# Side-Chain Swaps in a Nanobody Against a Nuclear Transport Factor 2 Family Protein

The target was a nuclear transport factor 2 family protein from *Actinoplanes*, possibly a single domain of it.

Target sequence: MSRADELADAWVAFWNGDLGRAGTLLTDDFRIHFGGGDEAALAGDEVRGPAAMSAYVEDFRKQREGPRFSLDEPPIAGDRGFVMRWSVRRPGVHRGGIDLLHVTGDRIAEVWSVTGERAFAA

Starting nanobody, numbered sequentially along the chain: QVQLQESGGGLVQAGGSLRLSCAASAADFSSLFFGWYRQAPGKERAAAAAAYGSGHQVAADSVKGRFTISRDNAKNTVYLQMNSLKPEDTAVYYCAAYRLKPRFYAYWGQGTQVTVSS

Computed backbone of the complex, before any changes:
């Protein structure tokens, strides 16, 4: 299993509520950028570091009923990190998304995330 | 709205200690999430320590065992105890507060300079 596979799995687990690992998964200067224009996406610009990201995800999950994230295929690794295609499901919602993740050392340092309005076609 | 004022910075010799304070003006202090961040010249602002609203505390690996965050809800104050200081700890230290409701927002103090001489 590649390092990208391990980090992608950990990132999915983090969004599914494994928040206690933020300090070993994310760099201290961690940043995230959502491509949407809604208030939740823009609020992501305020996140710096692992604990703020944990608070963001915890709040995200509290505002929604039972979101479940999954990795749709093995990540595609590159020089600075990897790209992953993912899905989220919850009552009445099934959407696909793509994340580009930069890695520093063995931690995720910066993420660009886009969530589609629907699932990617099979 | 949240207003934050840091104090307690200054010049200290390596091996020494400092305690930073962050006085918060917020009606909902107990529901806020607080963190201490630091920024050295030319670097991005990075987390040093954080306290979750649940009381759980996290310290960055570079300061683990040396820095401790605490909060006093009765005094609307957050602290950063800094022990065994090193020249590499030299930075501007910022208190940050995150409000989760109605939307995720971050509020920052103006910062306090900590300088650790060798």
């Amino acid at each position: 299993m590649s390092r990208a596979d391990e980090l992608a799995d950990a990132w999915v687990a983090f969004w599914n509520g494994d928040l206690g690992r933020a300090g070993t998964l994310l760099t201290d200067d961690f940043r995230i950028h959502f491509g949407g224009g809604d208030e939740a996406a823009l609020a992501g610009d305020e996140v710096r570091g692992p604990a703020a990201m944990s608070a963001y995800v915890e709040d995200f999950r509290k505002q929604r009923e039972g979101p479940r994230f999954s990795l749709d295929e093995p990540p595609i690794a590159g020089d600075r990190g990897f790209v992953m295609r993912w899905s989220v499901r919850r009552p009445g919602v099934h959407r696909g998304g793509i994340d580009l993740l930069h890695v520093t050392g063995d931690r995720i340092a910066e993420v660009w995330s886009v969530t589609g309005e629907r699932a990617f076609a099979a | 709205q949240v207003q934050l004022q840091e104090s307690g910075g200054g010049l200290v010799q390596a091996g020494g200690s400092l305690r930073l304070s962050c006085a918060a003006s917020a009606a909902d202090f107990s529901s806020l999430f607080f963190g201490w961040y630091r920024q050295a010249p030319g670097k991005e602002r990075a987390a040093a320590a954080a306290a979750y609203g649940s009381g759980h505390q996290v310290a960055a690996d570079s300061v683990k065992g040396r820095f401790t965050i605490s909060r006093d809800n009765a005094k609307n104050t957050v602290y950063l105890q800094m022990n065994s200081l090193k020249p590499e700890d030299t930075a501007v230290y910022y208190c940050a507060a995150y409000r989760l409701k109605p939307r995720f927002y971050a509020y920052w103090g103006q910062g306090t300079q900590v300088t650790v001489s060798s």

Every structure and every effect on binding described here came from computation, not from experiment.

## 1. Valine in place of Ala106

The first variant put valine in place of Ala106, a residue in the nanobody's CDR3 loop that rested against the target's Glu46. Computed binding fell sharply, and the starting design was kept. No reliable binding arrangement emerged. Valine adds two methyl groups close to the backbone, and there may have been no room for them beside the glutamate.

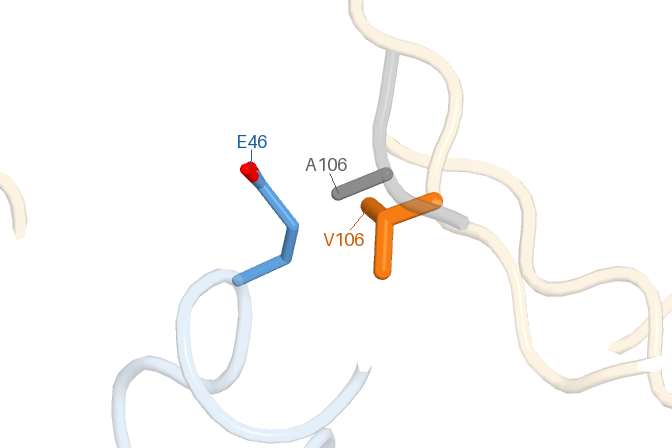
Valine in place of Ala106 near the target's Glu46, with the old side chain gray, the new one orange and target residues blue. These views use one predicted model apiece and draw its polar contacts as dashes; the text goes by what most predictions agree on, which may be fewer bonds.

## 2. Tyrosine in place of His56

His56, in the nanobody's CDR2, had no consistent contact with the target. With tyrosine in its place, computed binding went down and the complex could not be modelled with confidence. The contacts offered no explanation, since histidine had no evident interaction to lose.

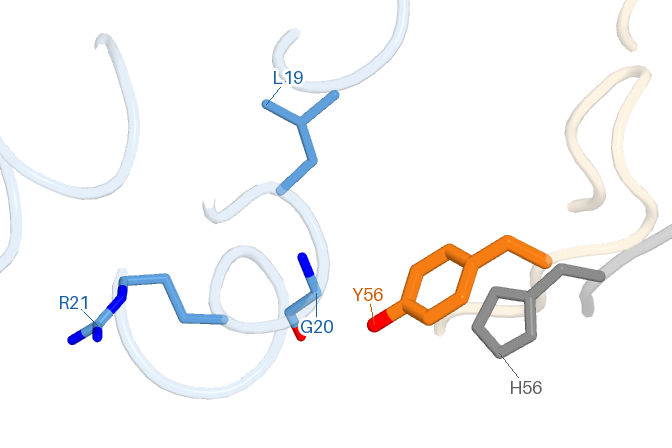
Tyrosine in place of His56, with the target's Leu19, Gly20 and Arg21.

## 3. Phenylalanine in place of Tyr52

Tyr52 of CDR2 lay against the target's helical residues Ala51 and Ser54. Phenylalanine in its place kept the ring and removed only the hydroxyl. Computed binding declined, and the nanobody's placement became uncertain. The hydroxyl may have suited this partly polar surface, although no hydrogen bond from it to the target was seen in the starting model.

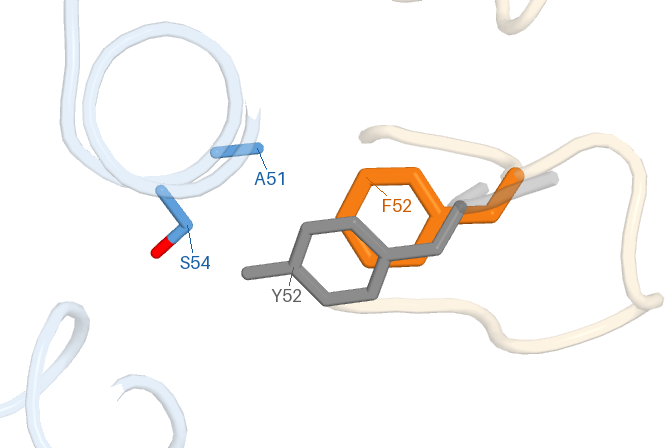
Phenylalanine in place of Tyr52, beside the target's Ala51 and Ser54.

## 4. Histidine in place of Ala106

This variant placed a histidine ring where the methyl group of Ala106 met the target's Glu46. The result was a large drop in computed binding, with no dependable model of the complex. Histidine can hydrogen-bond to a carboxylate, but as with valine, the added bulk probably mattered more.

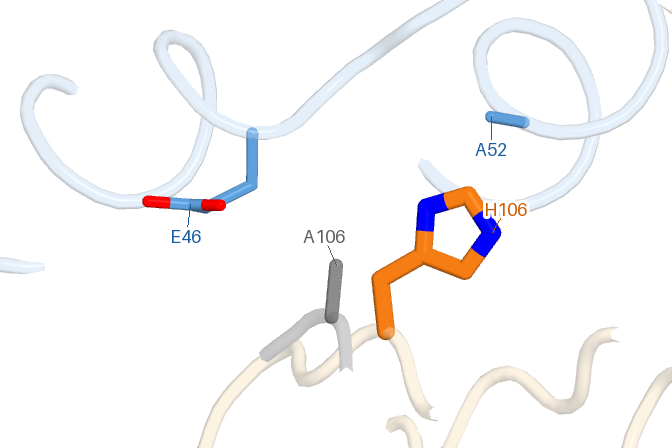
Histidine in place of Ala106, with the target's Glu46 and Ala52.

## 5. Serine in place of Leu100

Leu100 of CDR3 only grazed the target's Ala55 and Asp59. Serine, which is smaller and polar, took its place. Computed binding went down steeply, and no convincing pose was found. Such light contacts hardly accounted for the loss, so the hydrophobic leucine may have been supporting the shape of its own loop.

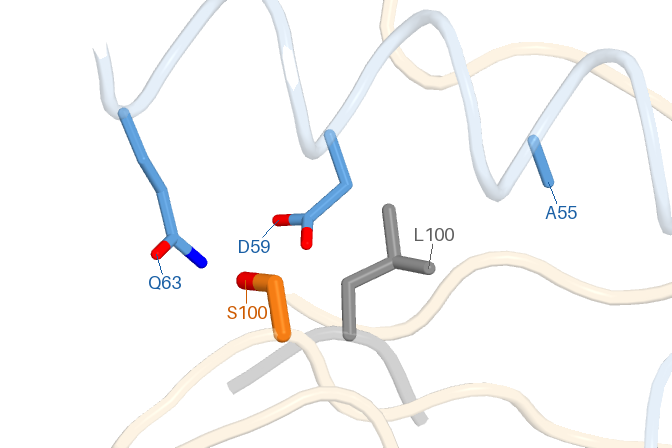
Serine in place of Leu100, near the target's Ala55, Asp59 and Gln63.

## 6. Proline in place of Gly53

Gly53 of CDR2 made no lasting contact with the target. With proline in its place, computed binding went up greatly, and this variant became the best design so far.

Proline made no lasting contact either, so the benefit was presumably indirect. Glycine allows the backbone more freedom than any other residue, whereas proline's ring restricts it. The swap may have held CDR2, including the neighboring Tyr52, in a shape suited to the target.

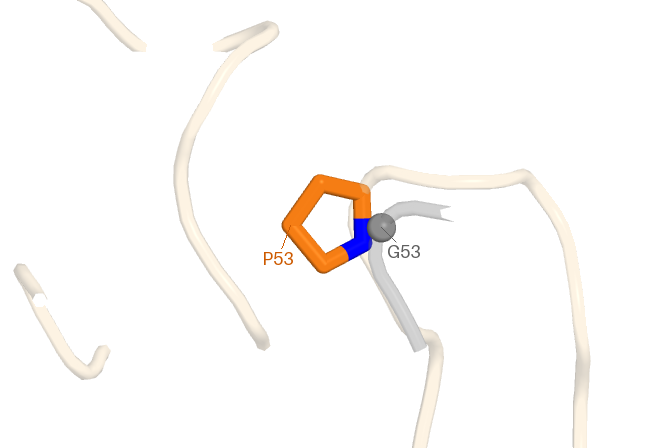
Proline in place of Gly53, with no target residue near enough to be drawn.

## 7. Tyrosine in place of His56, with Pro53 present

Tyrosine in place of His56 was tried again, now in the design carrying Pro53, where the histidine still had no regular partner on the target. Computed binding dropped heavily against the best design so far, and the pose was unresolved. Tyrosine had thus been unfavorable in both backgrounds, for reasons the contacts did not reveal.

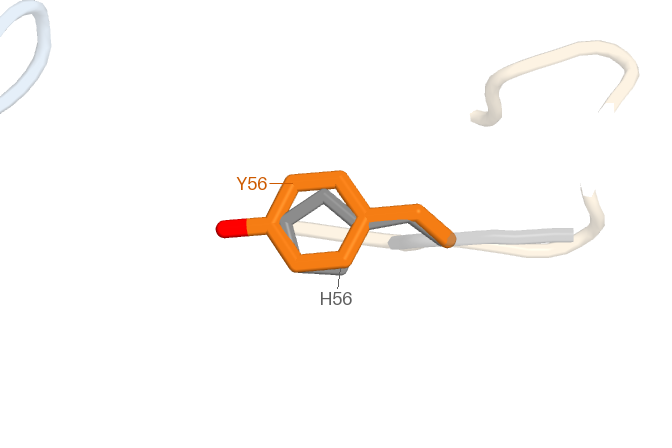
Tyrosine in place of His56, overlaid on the earlier design's pose, with no target residue within drawing range.

## 8. Serine in place of Pro102

Pro102 of CDR3 brushed the target's Gln63. Putting serine in its place lowered computed binding substantially and left no trustworthy pose. The likelier cause was lost backbone restraint, because the contact was so slight. Pro102 directly preceded the nanobody's Arg103 and Phe104 and may have helped present both to the target.

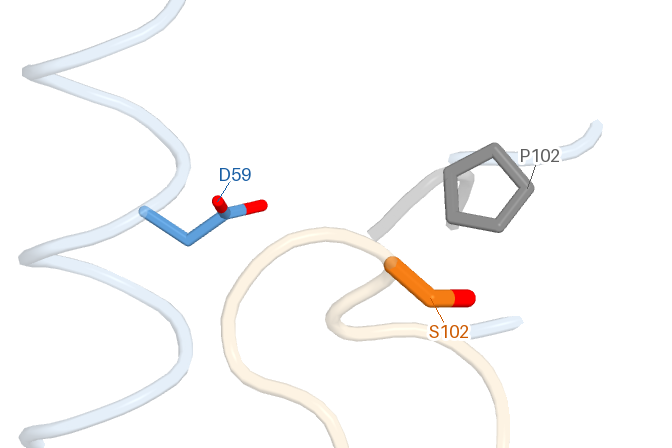
Serine in place of Pro102, overlaid on the earlier design's pose, with the target's Asp59.

## 9. Glycine in place of Phe33

In the best design so far, Phe33 of CDR1 covered the target's Ala51 and Ala52. Glycine in its place removed the side chain entirely. Computed binding plunged, and the nanobody could not be placed reliably. Alanines on a helix offer a low, nonpolar surface that a phenyl ring can shield from water, and that cover was probably what the variant lacked.

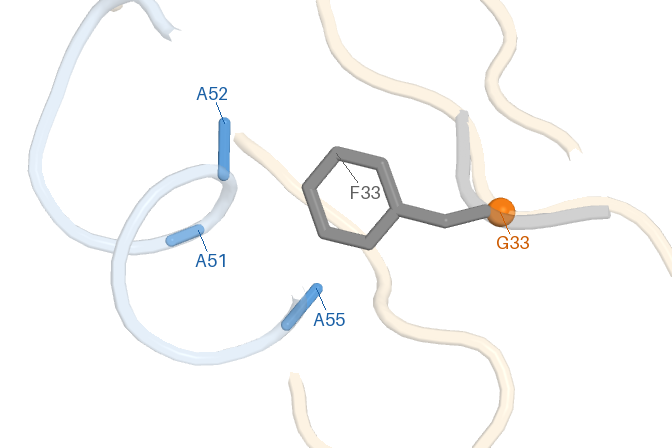
Glycine in place of Phe33, overlaid on the earlier design's pose, with the target's Ala51, Ala52 and Ala55.

## 10. Tryptophan in place of Tyr98

Tyr98 of CDR3 pressed against the target's Glu46 and Ala52 and hydrogen-bonded to the backbone of its Glu46 and Arg48. The variant carried tryptophan in place of Tyr98. A large fall in computed binding followed, without a credible pose. Tryptophan is bulkier and lacks the hydroxyl, so it may have disrupted both the fit and the hydrogen bonds.

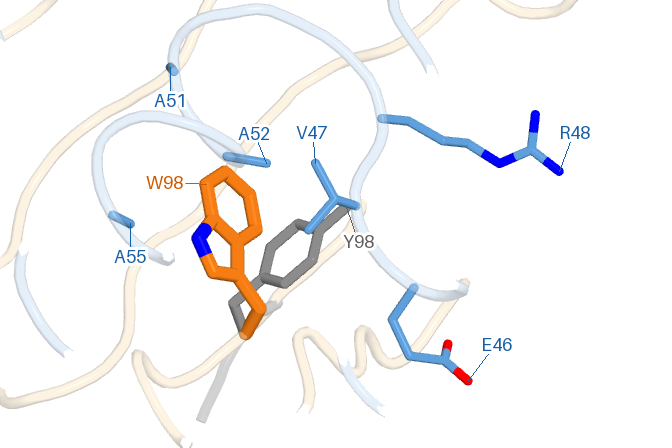
Tryptophan in place of Tyr98, overlaid on the earlier design's pose, with target residues including Glu46, Arg48 and Ala52.

## 11. Glutamate in place of Leu100

Leu100 now lightly touched the target's Ala55, Asp59 and Gln63, and glutamate was put in its place. Computed binding went far down, and the pose was indeterminate. Repulsion from the target's Asp59 could have contributed, but neutral serine had also fared badly. Loss of the hydrophobic side chain was the explanation that fitted both swaps.

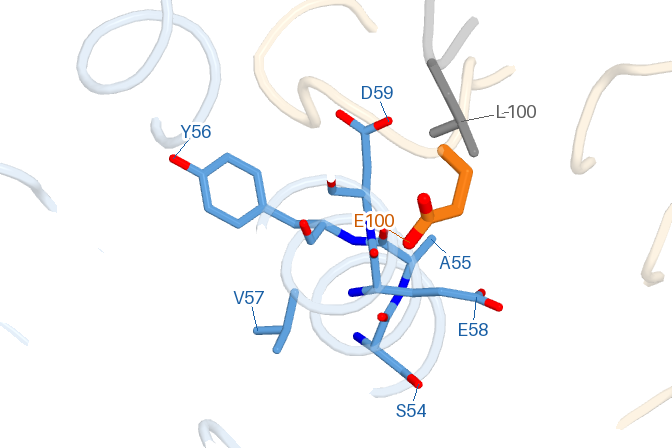
Glutamate in place of Leu100, overlaid on the earlier design's pose, with the target's Ser54 through Asp59.

## 12. Asparagine in place of Arg103

Arg103 of CDR3 lay along the target's Glu39 and formed a salt bridge with it. With asparagine in its place, computed binding decreased greatly and no clear pose remained. Being short and neutral, asparagine presumably could replace neither the reach nor the charge of arginine.

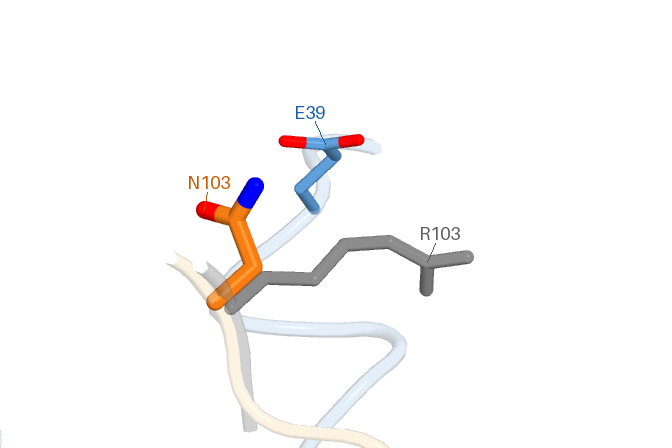
Asparagine in place of Arg103, overlaid on the earlier design's pose, with the target's Glu39.

## 13. Arginine in place of Ala106

The next swap put arginine in place of Ala106, which still sat against the target's acidic Glu46. Computed binding went down by a wide margin. The nanobody shifted to a different pose, in which Arg106 contacted the target's Asp59 and formed a salt bridge with it. The long side chain apparently did not fit the original site, and one new ion pair did not make up for the displacement.

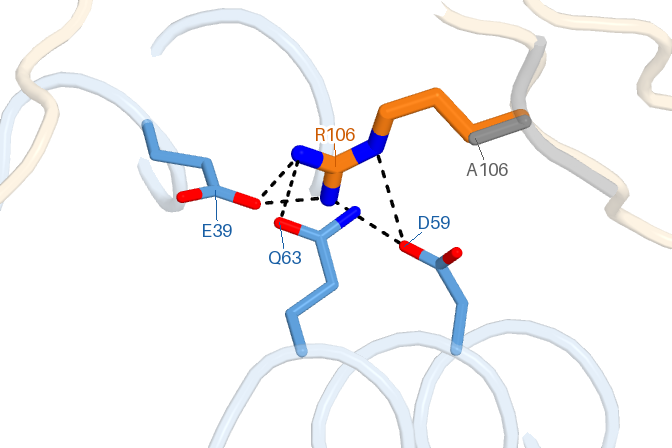
Arginine in place of Ala106, with the old binder overlaid on the new pose and the target's Glu39, Asp59 and Gln63 drawn.

## 14. Lysine in place of Arg103

Lysine in place of Arg103 retained a positive charge at the position paired with the target's Glu39. Computed binding went down, though less than with asparagine. Lys103 kept both the packing and the salt bridge, so the list of contacts did not explain the difference. Arginine's flat guanidinium group can engage a carboxylate through two hydrogen bonds, which may have given it the better fit.

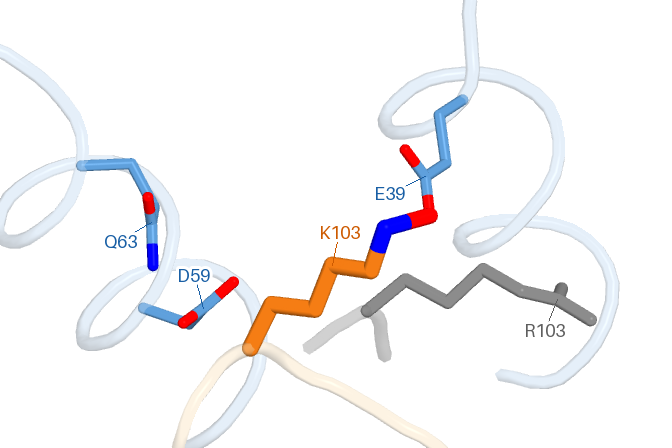
Lysine in place of Arg103, with the target's Glu39, Asp59 and Gln63.

## 15. Tyrosine in place of Ala106

Here tyrosine stood in place of Ala106, the small residue tucked against the target's Glu46. Computed binding suffered a large decline, and the model did not settle on a pose. This agreed with the earlier signs of limited space, since branched, aromatic and charged replacements had all lowered the prediction.

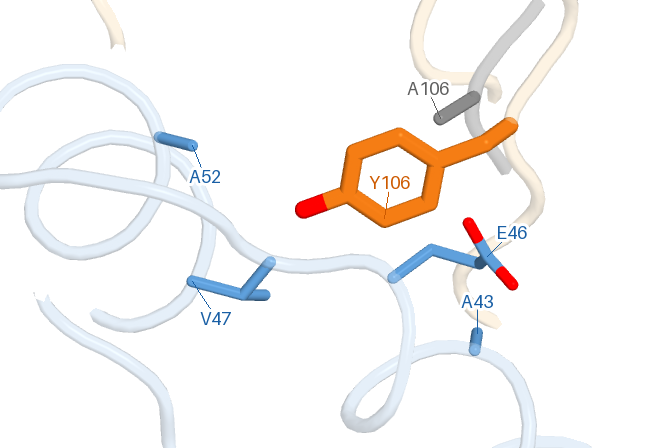
Tyrosine in place of Ala106, with the target's Ala43, Glu46, Val47 and Ala52.

## 16. Arginine in place of Tyr105

Tyr105 of CDR3 also leaned on the target's Glu46. With arginine in its place, computed binding went up, and the variant became the best design so far, carrying both Pro53 and Arg105.

Arg105 itself only skimmed the target's Glu46, but two hydrogen bonds appeared elsewhere. The nanobody's Tyr52 bonded to the backbone of the target's Ala51, and the backbone of its Ala106 bonded to the target's Glu46. Removing the ring may have let the nanobody seat more snugly, while the positive charge probably suited the acidic surroundings.

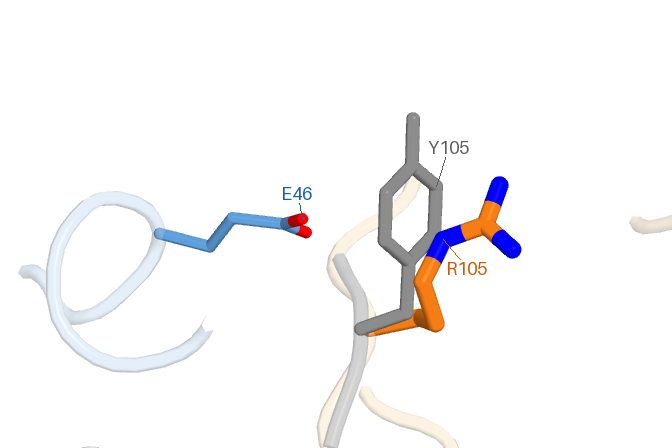
Arginine in place of Tyr105, beside the target's Glu46.

## 17. Histidine in place of Phe33

Histidine in place of Phe33 put a smaller, more polar ring at the position covering the target's Ala51 and Ala52. Computed binding fell. His33 held no consistent contact with the target, and a new salt bridge between the nanobody's Arg105 and the target's Glu46 did not compensate. Taken with the glycine swap, this suggested that the alanine patch favored a large nonpolar partner.

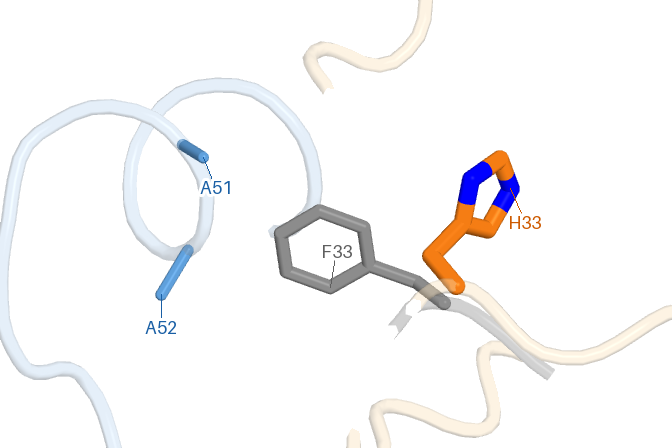
Histidine in place of Phe33, with the target's Ala51 and Ala52.

## 18. Lysine in place of Arg105

Arg105, in light contact with the target's Glu46, was exchanged for lysine. Computed binding was essentially unchanged, and arginine was retained. Lys105 touched the glutamate just as lightly. Unlike position 103, this site seemed to accept either long, basic side chain, perhaps because no precise pairing was involved.

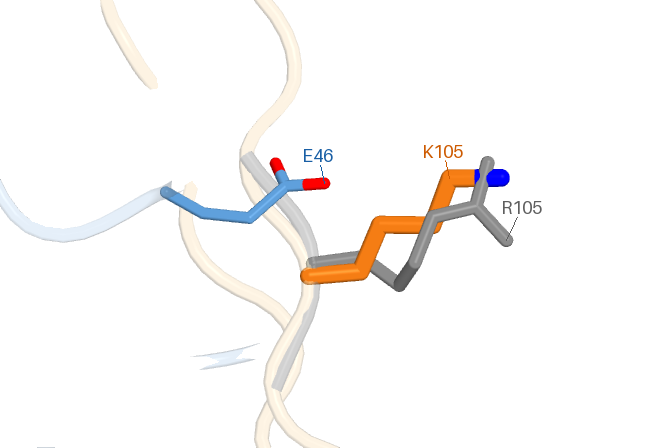
Lysine in place of Arg105, beside the target's Glu46.

## 19. Lysine in place of Ala106

Ala106 now both packed against the target's Glu46 and hydrogen-bonded to it through the backbone. Lysine in its place sent computed binding sharply down, with no reliable pose. A complementary charge again gave no rescue, probably because a longer side chain prevented the close approach that alanine allowed.

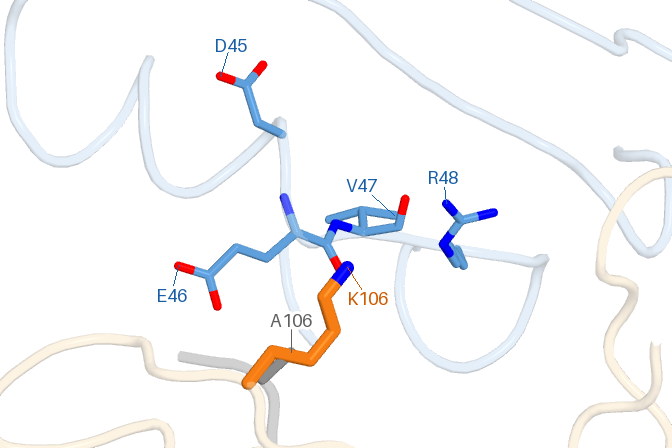
Lysine in place of Ala106, overlaid on the earlier design's pose, with the target's Asp45 through Arg48.

## The final design

The best design overall was variant 16, with proline in place of Gly53 and arginine in place of Tyr105. Its computed binding was far above that of the starting nanobody, and its interface was predicted with confidence.

Final sequence: QVQLQESGGGLVQAGGSLRLSCAASAADFSSLFFGWYRQAPGKERAAAAAAYPSGHQVAADSVKGRFTISRDNAKNTVYLQMNSLKPEDTAVYYCAAYRLKPRFRAYWGQGTQVTVSS

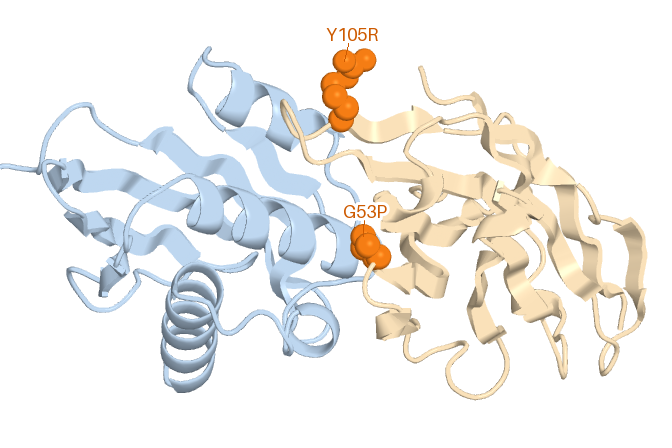
The whole final complex, with the target pale blue, the nanobody pale orange and the side chains that differ from the start as orange spheres.

## What this target wants from a binder

The predictions favored aromatic cover for the target's helical alanines. The nanobody's Phe33 lay over Ala51 and Ala52, its Tyr52 packed and hydrogen-bonded at Ala51, and its Tyr98 met Ala52. Its Phe104, which was never varied, spanned the target's Glu46, Val47, Ala52, Ala55 and Tyr56.

Positive charge was favored at particular sites. Arginine was preferred at nanobody position 103, opposite the target's Glu39, while arginine or lysine served at 105. Position 106 did best with alanine, as all five larger residues sharply lowered computed binding.

The nanobody's framework also carried part of the modelled interface, though no swap tested it. Tyr37, Arg45 and Trp108 gathered around the target's Arg48. Glu44, Ala46 and Ala47 met the target's loop at Asp28 and Asp29, and Asp61 formed a salt bridge with the target's Arg107.

Away from the main contacts, the predictions favored Pro53, Leu100 and Pro102 in the nanobody, probably for loop shape, and histidine over tyrosine at 56. They argued against adding bulk at 98 or 106, using small or polar residues at 33 or 100, and removing the hydroxyl at 52 or the charge at 103.